The binder, a nanobody, covers a patch of a response regulator transcription factor from Lactobacillaceae where a helix lies beside a strand. The helix exposes hydrophobic side chains, the strand offers its backbone edge and a tyrosine, and lysines flank the area. Every structure and outcome here is a prediction drawn from modelled complexes, with nothing measured.

Target sequence: MKNRILIVEDDPEVARLIQMTLRSADYKYGIARNGNKTLQFIPIFQPDVLLLDLMLPDMDGMDIIKQIRAANNNIPIIVISARDEDADKVQALDLGADDYLTKPFSIDELLARIRVSLRRTNIIYNNGKGSVKNLV

Starting nanobody, numbered sequentially along the chain: QVQLVESGGGLVQPRGSLRLSCAASGFSDGLVSVSWYRQAPGKEREMVSTINIKKNSINYSDSVKGRFTISRDNAKNTVYLHMNSLKPEDTAVYYCNAESFTEDPWGQGTQVTVSS

Co-folded model of the target and the binder:
């Protein structure tokens, strides 16, 4: 089954670039252009990774991180933002984001960070089982 | 390619009825919601009714509540707006808007005219 990526981005050109990137890498994707749509889509799209722009028209993306983590949802969150100050990066990570990617970004770097996030989810799941796909 | 086709508009007398159709095609993930909007001459486009397919909920604007009914035919992937007790104030171009996880296209609109 294809992994499911939710793009949270209000800029149509950035969203289109990410969309084309994810399609070429054979991911299933959804697009939310504001914070309210993001919160509505998470439970029904059920993403494996959230790509979150902090600068949204209706709310601060930091509040979205807070709400997701307060609901005990451990979905990997990769922040993608033009906000590039160390304080913003530290704050997002402390609130529970798993990675931070500054705009402008490389397509190859985005795909690599998505792969890292998916591998970390698989490692945590497998370690919780105590063994790796043994058929013994 | 996602397409929305509205139909069913026309000229109707006051207190009459009309049914609008919005046929949706090309949605790979299916529909999240479908909404009807309308725009009267010189006014801003306003929401009329929304059916949220994923949450099974329906909303109406106050101006149409009790007179209009939104429904869906899953087999035809079509959403209907049943308009009853029509008033001259309902005269507008009616637009269908569909939302999926990747797109929220608009139809081209269908004219509804309620003569006085």
């Amino acid at each position: 089954m294809k992994n499911r990526i939710l793009i949270v981005e209000d800029d149509p050109e950035v969203a289109r670039l990410i969309q084309m990137t994810l399609r070429s890498a054979d991911y299933k994707y959804g697009i939310a252009r504001n914070g309210n749509k993001t919160l509505q889509f998470i439970p029904i799209f059920q993403p494996d990774v959230l790509l979150l722009d902090l600068m949204l028209p209706d709310m601060d993306g930091m509040d979205i991180i807070k709400q997701i983590r307060a609901a005990n949802n451990n979905i990997p969150i990769i922040v993608i933002s033009a906000r590039d100050e160390d304080a913003d990066k530290v704050q997002a990570l402390d609130l529970g984001a798993d990675d931070y990617l500054t705009k402008p970004f490389s397509i190859d770097e985005l795909l690599a960070r998505i792969r890292v996030s998916l591998r970390r989810t698989n490692i945590i799941y497998n370690n919780g089982k105590g063994s790796v796909k043994n058929l013994v | 390619q996602v397409q929305l086709v509205e139909s069913g508009g026309g000229l109707v007398q006051p207190r009459g009825s009309l049914r609008l159709s919005c046929a949706a095609s090309g949605f790979s993930d299916g529909l999240v919601s479908v909404s009807w909007y309308r725009q009267a001459p010189g006014k801003e486009r306003e929401m009329v009714s929304t059916i949220n397919i994923k949450k099974n909920s329906i909303n109406y604007s106050d101006s149409v509540k009790g007179r209009f009914t939104i429904s869906r035919d899953n087999a035809k992937n079509t959403v209907y707006l049943h308009m009853n007790s029509l008033k001259p104030e309902d005269t507008a171009v009616y637009y269908c808007n569909a939302e999926s996880f990747t797109e929220d296209p608009w139809g081209q609109g269908t004219q509804v005219t309620v003569s006085s």

At the start, binder F101 in CDR3 lies against target F41, I44 and F45, and its backbone hydrogen-bonds to that of target I31. Binder E99 pairs with target K37 and, like V32 in CDR1, contacts target F41. Binder K54 in CDR2 rests on target I44, and binder T102 on target Y29. All changes are to the binder, and each candidate is built from and compared with the template, the best design so far.

Candidate 1 combines V32P, K54R and F101W, and the modelled interface deteriorates sharply. All three original residues touch the target helix, and the variant has no reliable placement. Proline restricts the backbone and tryptophan needs more room, but their effects cannot be separated.

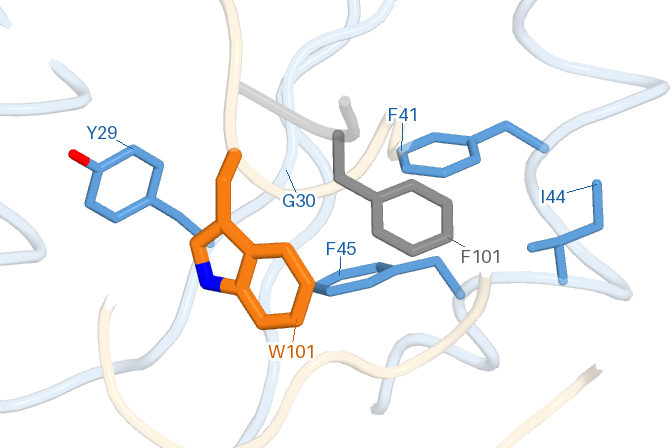
F101W with target F41, I44 and F45; old side chains are gray, new ones orange and target residues blue. Each close-up shows one of several predicted models, with close polar atoms joined by dashes; the text counts only contacts that most of the models share.

With D29G, K54R and F101Y, candidate 2 also shows a large deterioration. Binder D29 in CDR1 only grazes target K28 and Y29, while the other two positions lie against the helix. The variant's placement is too uncertain to show which change matters.

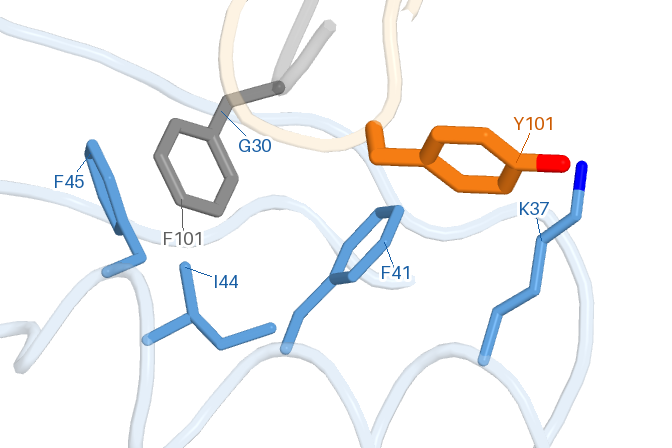
F101Y near target F41, I44 and F45.

Candidate 3 introduces K55L and T102I, and the modelled interface improves. Binder K55 has no lasting contact, whereas leucine settles against target I44. Isoleucine keeps the contact with target Y29, and binder D104 gains a salt bridge to target K37. Nonpolar side chains plausibly suit both hydrophobic partners, though neither change is tested alone. Both enter the template.

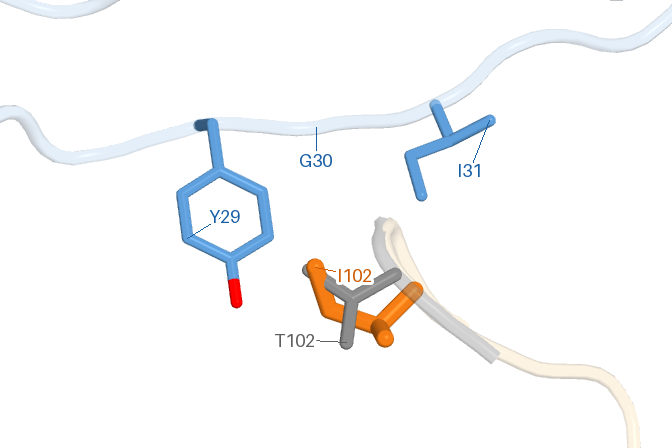
T102I beside target Y29, G30 and I31.

N52S and S100W, in candidate 4, make the modelled interface much worse. Binder N52 only brushes target Q40, and S100 does the same to target F41. The variant docks in no dependable way, which such light contacts do not explain.

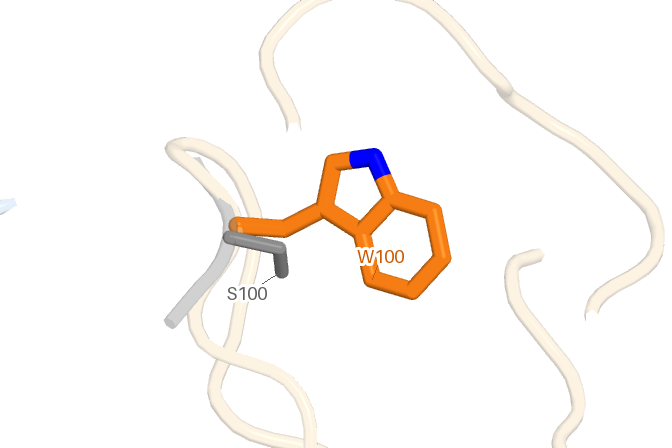
S100W, with no target residue close enough to draw.

Candidate 5 carries G30D, I53F and F101Y, and the modelled interface gets better. Binder position 30, previously without a stable partner, now forms a salt bridge with target K28. Y101 preserves the phenylalanine's contacts, and its hydroxyl allows an added hydrogen bond to the backbone of target I44. Position 53 makes no sustained contact in either form. The new polar links probably help, and F101Y alone seems unlikely to explain candidate 2. All three changes are kept.

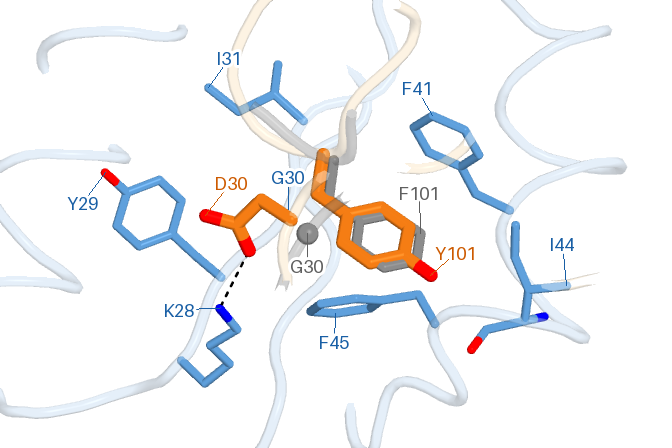
F101Y and G30D with target K28, I31, F41, I44 and F45.

A steep deterioration follows D30R, L55N and I102R in candidate 6. No trustworthy placement emerges. Arginine puts a positive charge where aspartate pairs with target K28, and the hydrophobic partners of target I44 and Y29 become polar or charged. Any of these could contribute.

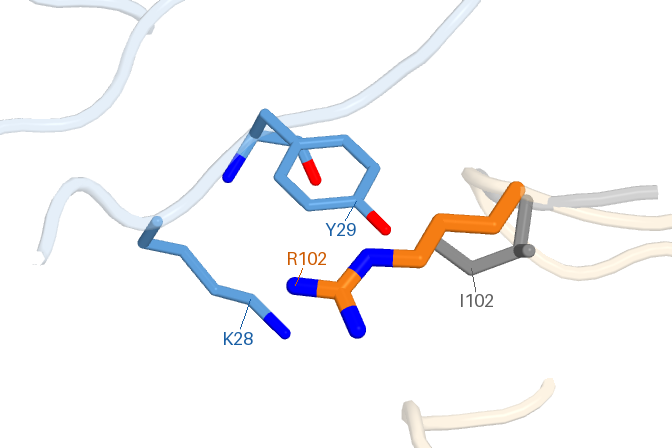
I102R near target K28 and Y29, with the variant laid onto the earlier design's pose.

Candidate 7 makes the single change V32G, and the modelled interface deteriorates greatly. In the template, this valine sits against both target F41 and I44; without it, the binder's position becomes uncertain. Glycine probably leaves a gap over the helix and may also loosen CDR1.

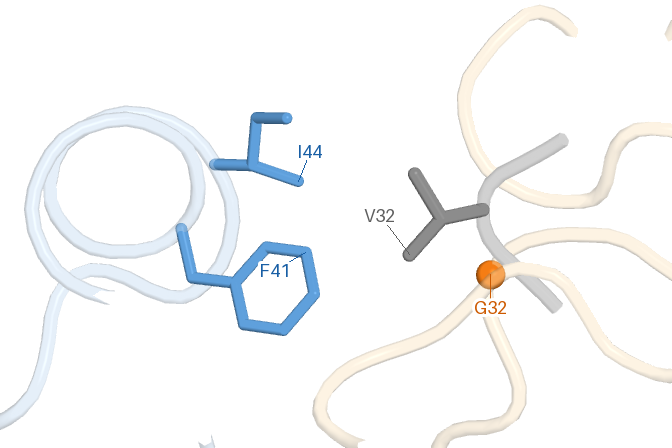
V32G beside target F41 and I44.

K54V alone, candidate 8, likewise brings a large deterioration. The lysine lies along target I44, and the valine variant cannot be placed reliably. Valine is hydrophobic but short and branched, so the reach of lysine's carbon chain may be what counts.

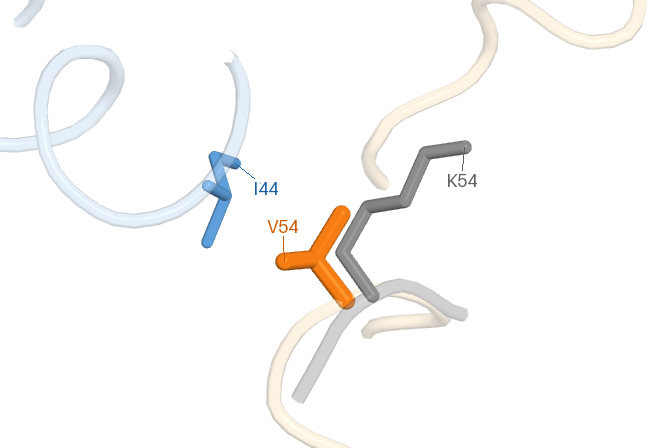
K54V near target I44, with the variant laid onto the earlier design's pose.

In candidate 9, D30G, L55G and S100T leave the modelled interface far poorer. The glycines remove the side chains that meet target K28 and I44, while threonine adds branching to a residue that hardly reaches target F41. With no credible docking, the cause stays unresolved.

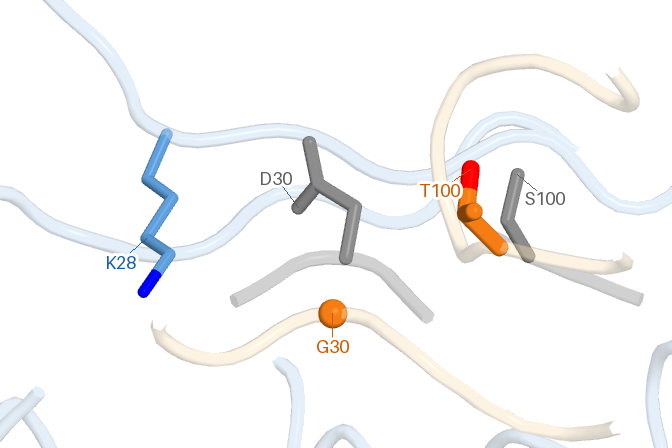
S100T and D30G, shown with target K28.

Candidate 10 has only S28D, and the modelled interface improves. Neither serine nor aspartate at this CDR1 position holds a contact with the target, so direct contacts do not explain the gain. Extra negative charge on the loop facing target K28 may help, or the loop may settle differently. S28D joins the template.

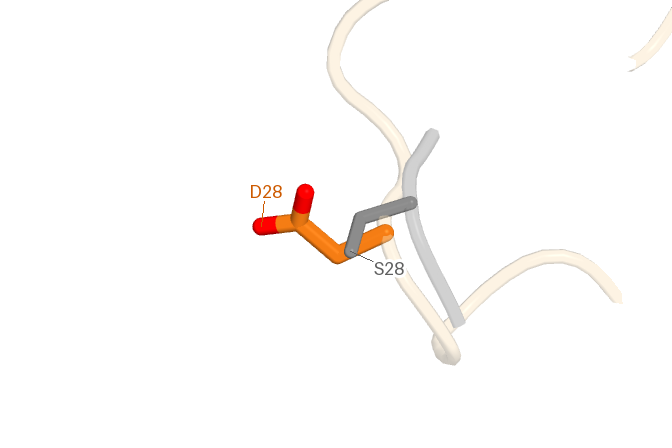
S28D, with no target residue within drawing distance.

Candidate 11 tries L55I, S100W and Y101W, and the modelled interface worsens considerably. Binder L55, by now only skimming target I44, loses that contact as isoleucine, and W100 gets no better hold on target F41 than serine. W101 retains the hydrophobic contacts and the backbone link to target I31, but lacks the hydrogen bonds that the template's tyrosine makes to the backbone of target I44 and F45. Their loss is a plausible contributor.

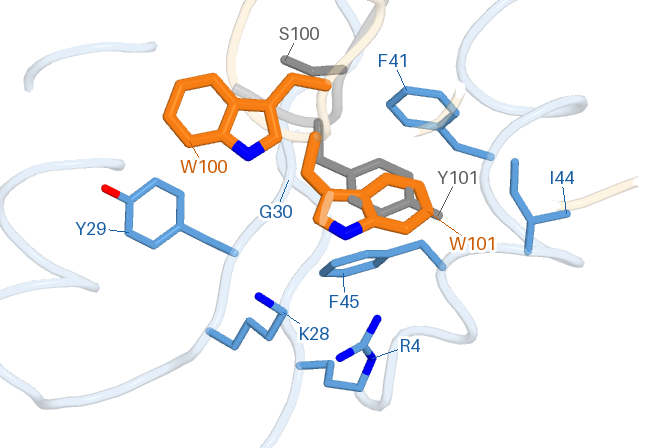
Y101W and S100W with target Y29, F41, I44 and F45.

The pair K54R and I102S, candidate 12, causes a major deterioration. Arginine still lies on target I44, but serine only grazes target Y29, I31 and R33, and binder Y101 loses its hydrogen bond to the backbone of target F45. The contacts point toward lost packing at position 102, although K54R, present only in much poorer candidates, cannot be cleared.

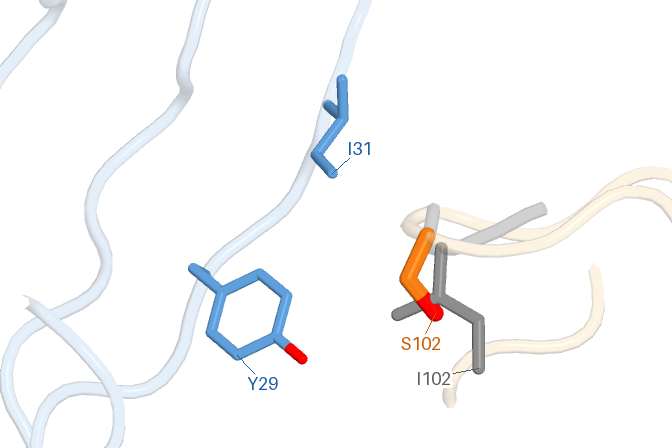
I102S beside target Y29 and I31.

Candidate 13 brings together D30I, Y101L and I102Y, and the modelled interface deteriorates heavily. Its placement is unreliable. Isoleucine cannot form the salt bridge to target K28, leucine lacks the ring and hydroxyl used at the helix, and tyrosine adds bulk beside target Y29. Their individual costs are unknown.

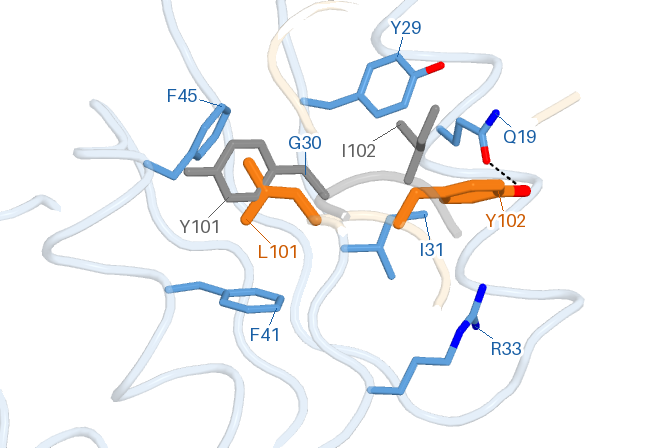
Y101L and I102Y with target Y29, I31, F41 and F45.

With D29T alone in candidate 14, the modelled interface is much worse. In this template, binder D29 forms a salt bridge with target K28, while threonine finds no lasting partner. Binder D30 also loses its bridge to that lysine, V32 leaves target F41, and Y101 loses its hydrogen bond to target F45. A new hydrogen bond from binder E99 to target Q40 does not compensate. The aspartate seems to help position the wider interface.

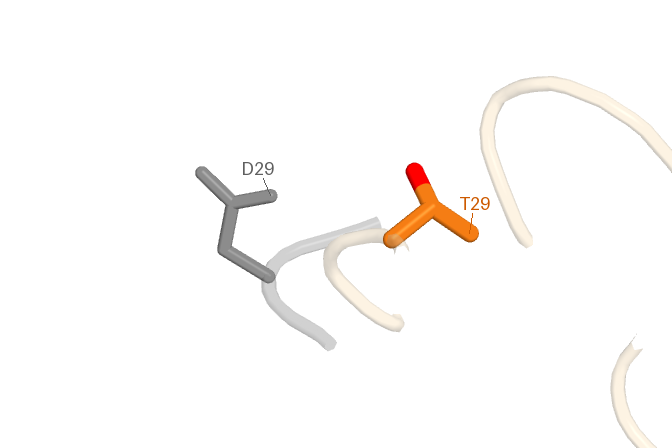
D29T with the old binder laid onto the new pose, and no target residue close enough to draw.

Candidate 15 isolates Y101R, and the modelled interface deteriorates severely. The tyrosine spans target F41, I44 and F45, whereas the arginine variant has no dependable docking. A flexible, charged side chain is probably a poor substitute for a ring in this hydrophobic site.

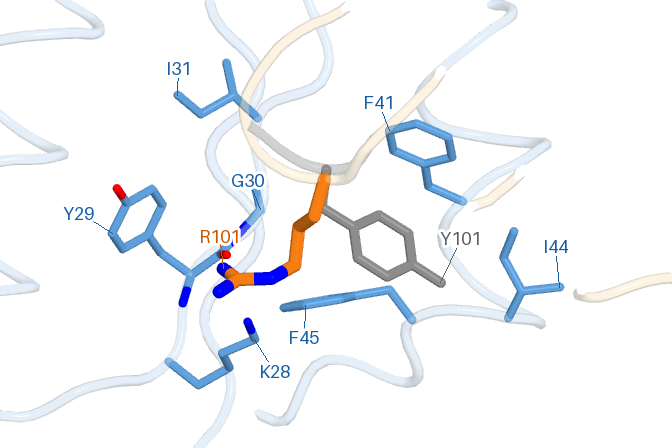
Y101R near target F41, I44 and F45, with the variant laid onto the earlier design's pose.

E99R and Y101V make up candidate 16, whose modelled interface is far poorer. Again the binder cannot be placed with any certainty. Arginine reverses the charge that pairs with target K37, and valine is likely too small to cover the tyrosine's site. Either could be responsible.

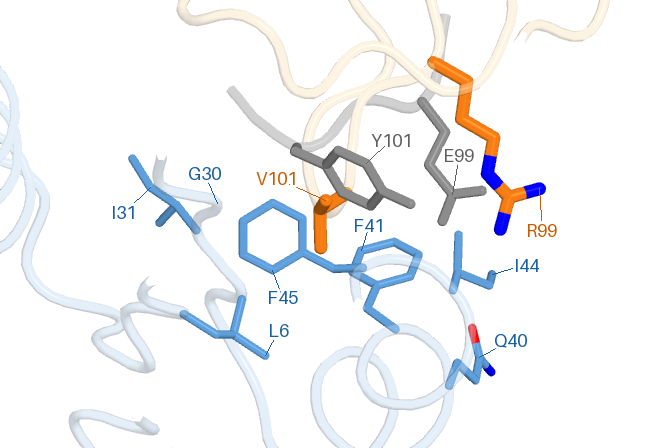
Y101V and E99R with target Q40, F41, I44 and F45.

The best design is candidate 10, carrying S28D, G30D, I53F, K55L, F101Y and T102I. Its modelled interface is greatly improved over the start, and is predicted with moderate confidence.

Final sequence: QVQLVESGGGLVQPRGSLRLSCAASGFDDDLVSVSWYRQAPGKEREMVSTINFKLNSINYSDSVKGRFTISRDNAKNTVYLHMNSLKPEDTAVYYCNAESYIEDPWGQGTQVTVSS

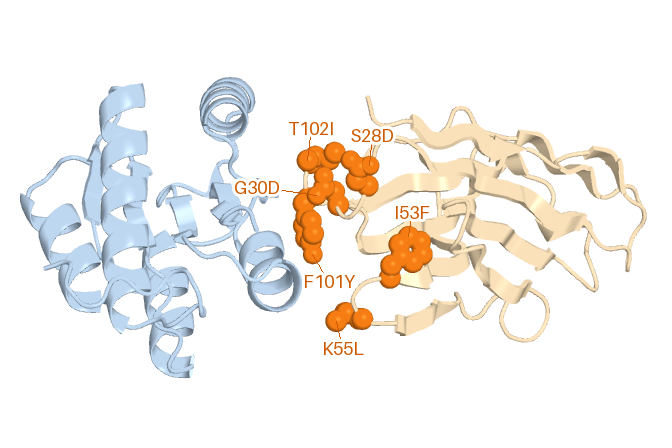
The final complex, with the target pale blue, the binder pale orange and side chains that differ from the start as orange spheres.

Against this target, the predictions favor an aromatic ring at binder position 101, preferably tyrosine, covering target F41, I44 and F45 and hydrogen-bonding to the helix backbone, while its own backbone pairs with target I31. Around it they favor valine at binder 32, the long lysine at 54 and, with less direct evidence, isoleucine at 102 against target Y29. Acidic residues suit the flanking lysines: binder D29 and D30 for target K28, and E99 and D104 for target K37, with binder D28 helping despite making no contact. They disfavor stripping the side chain at 32, valine at 54, threonine at 29 and arginine at 101. Charge reversals opposite the lysines and tryptophan at 100 or 101 also look unpromising, though these appear only alongside other changes.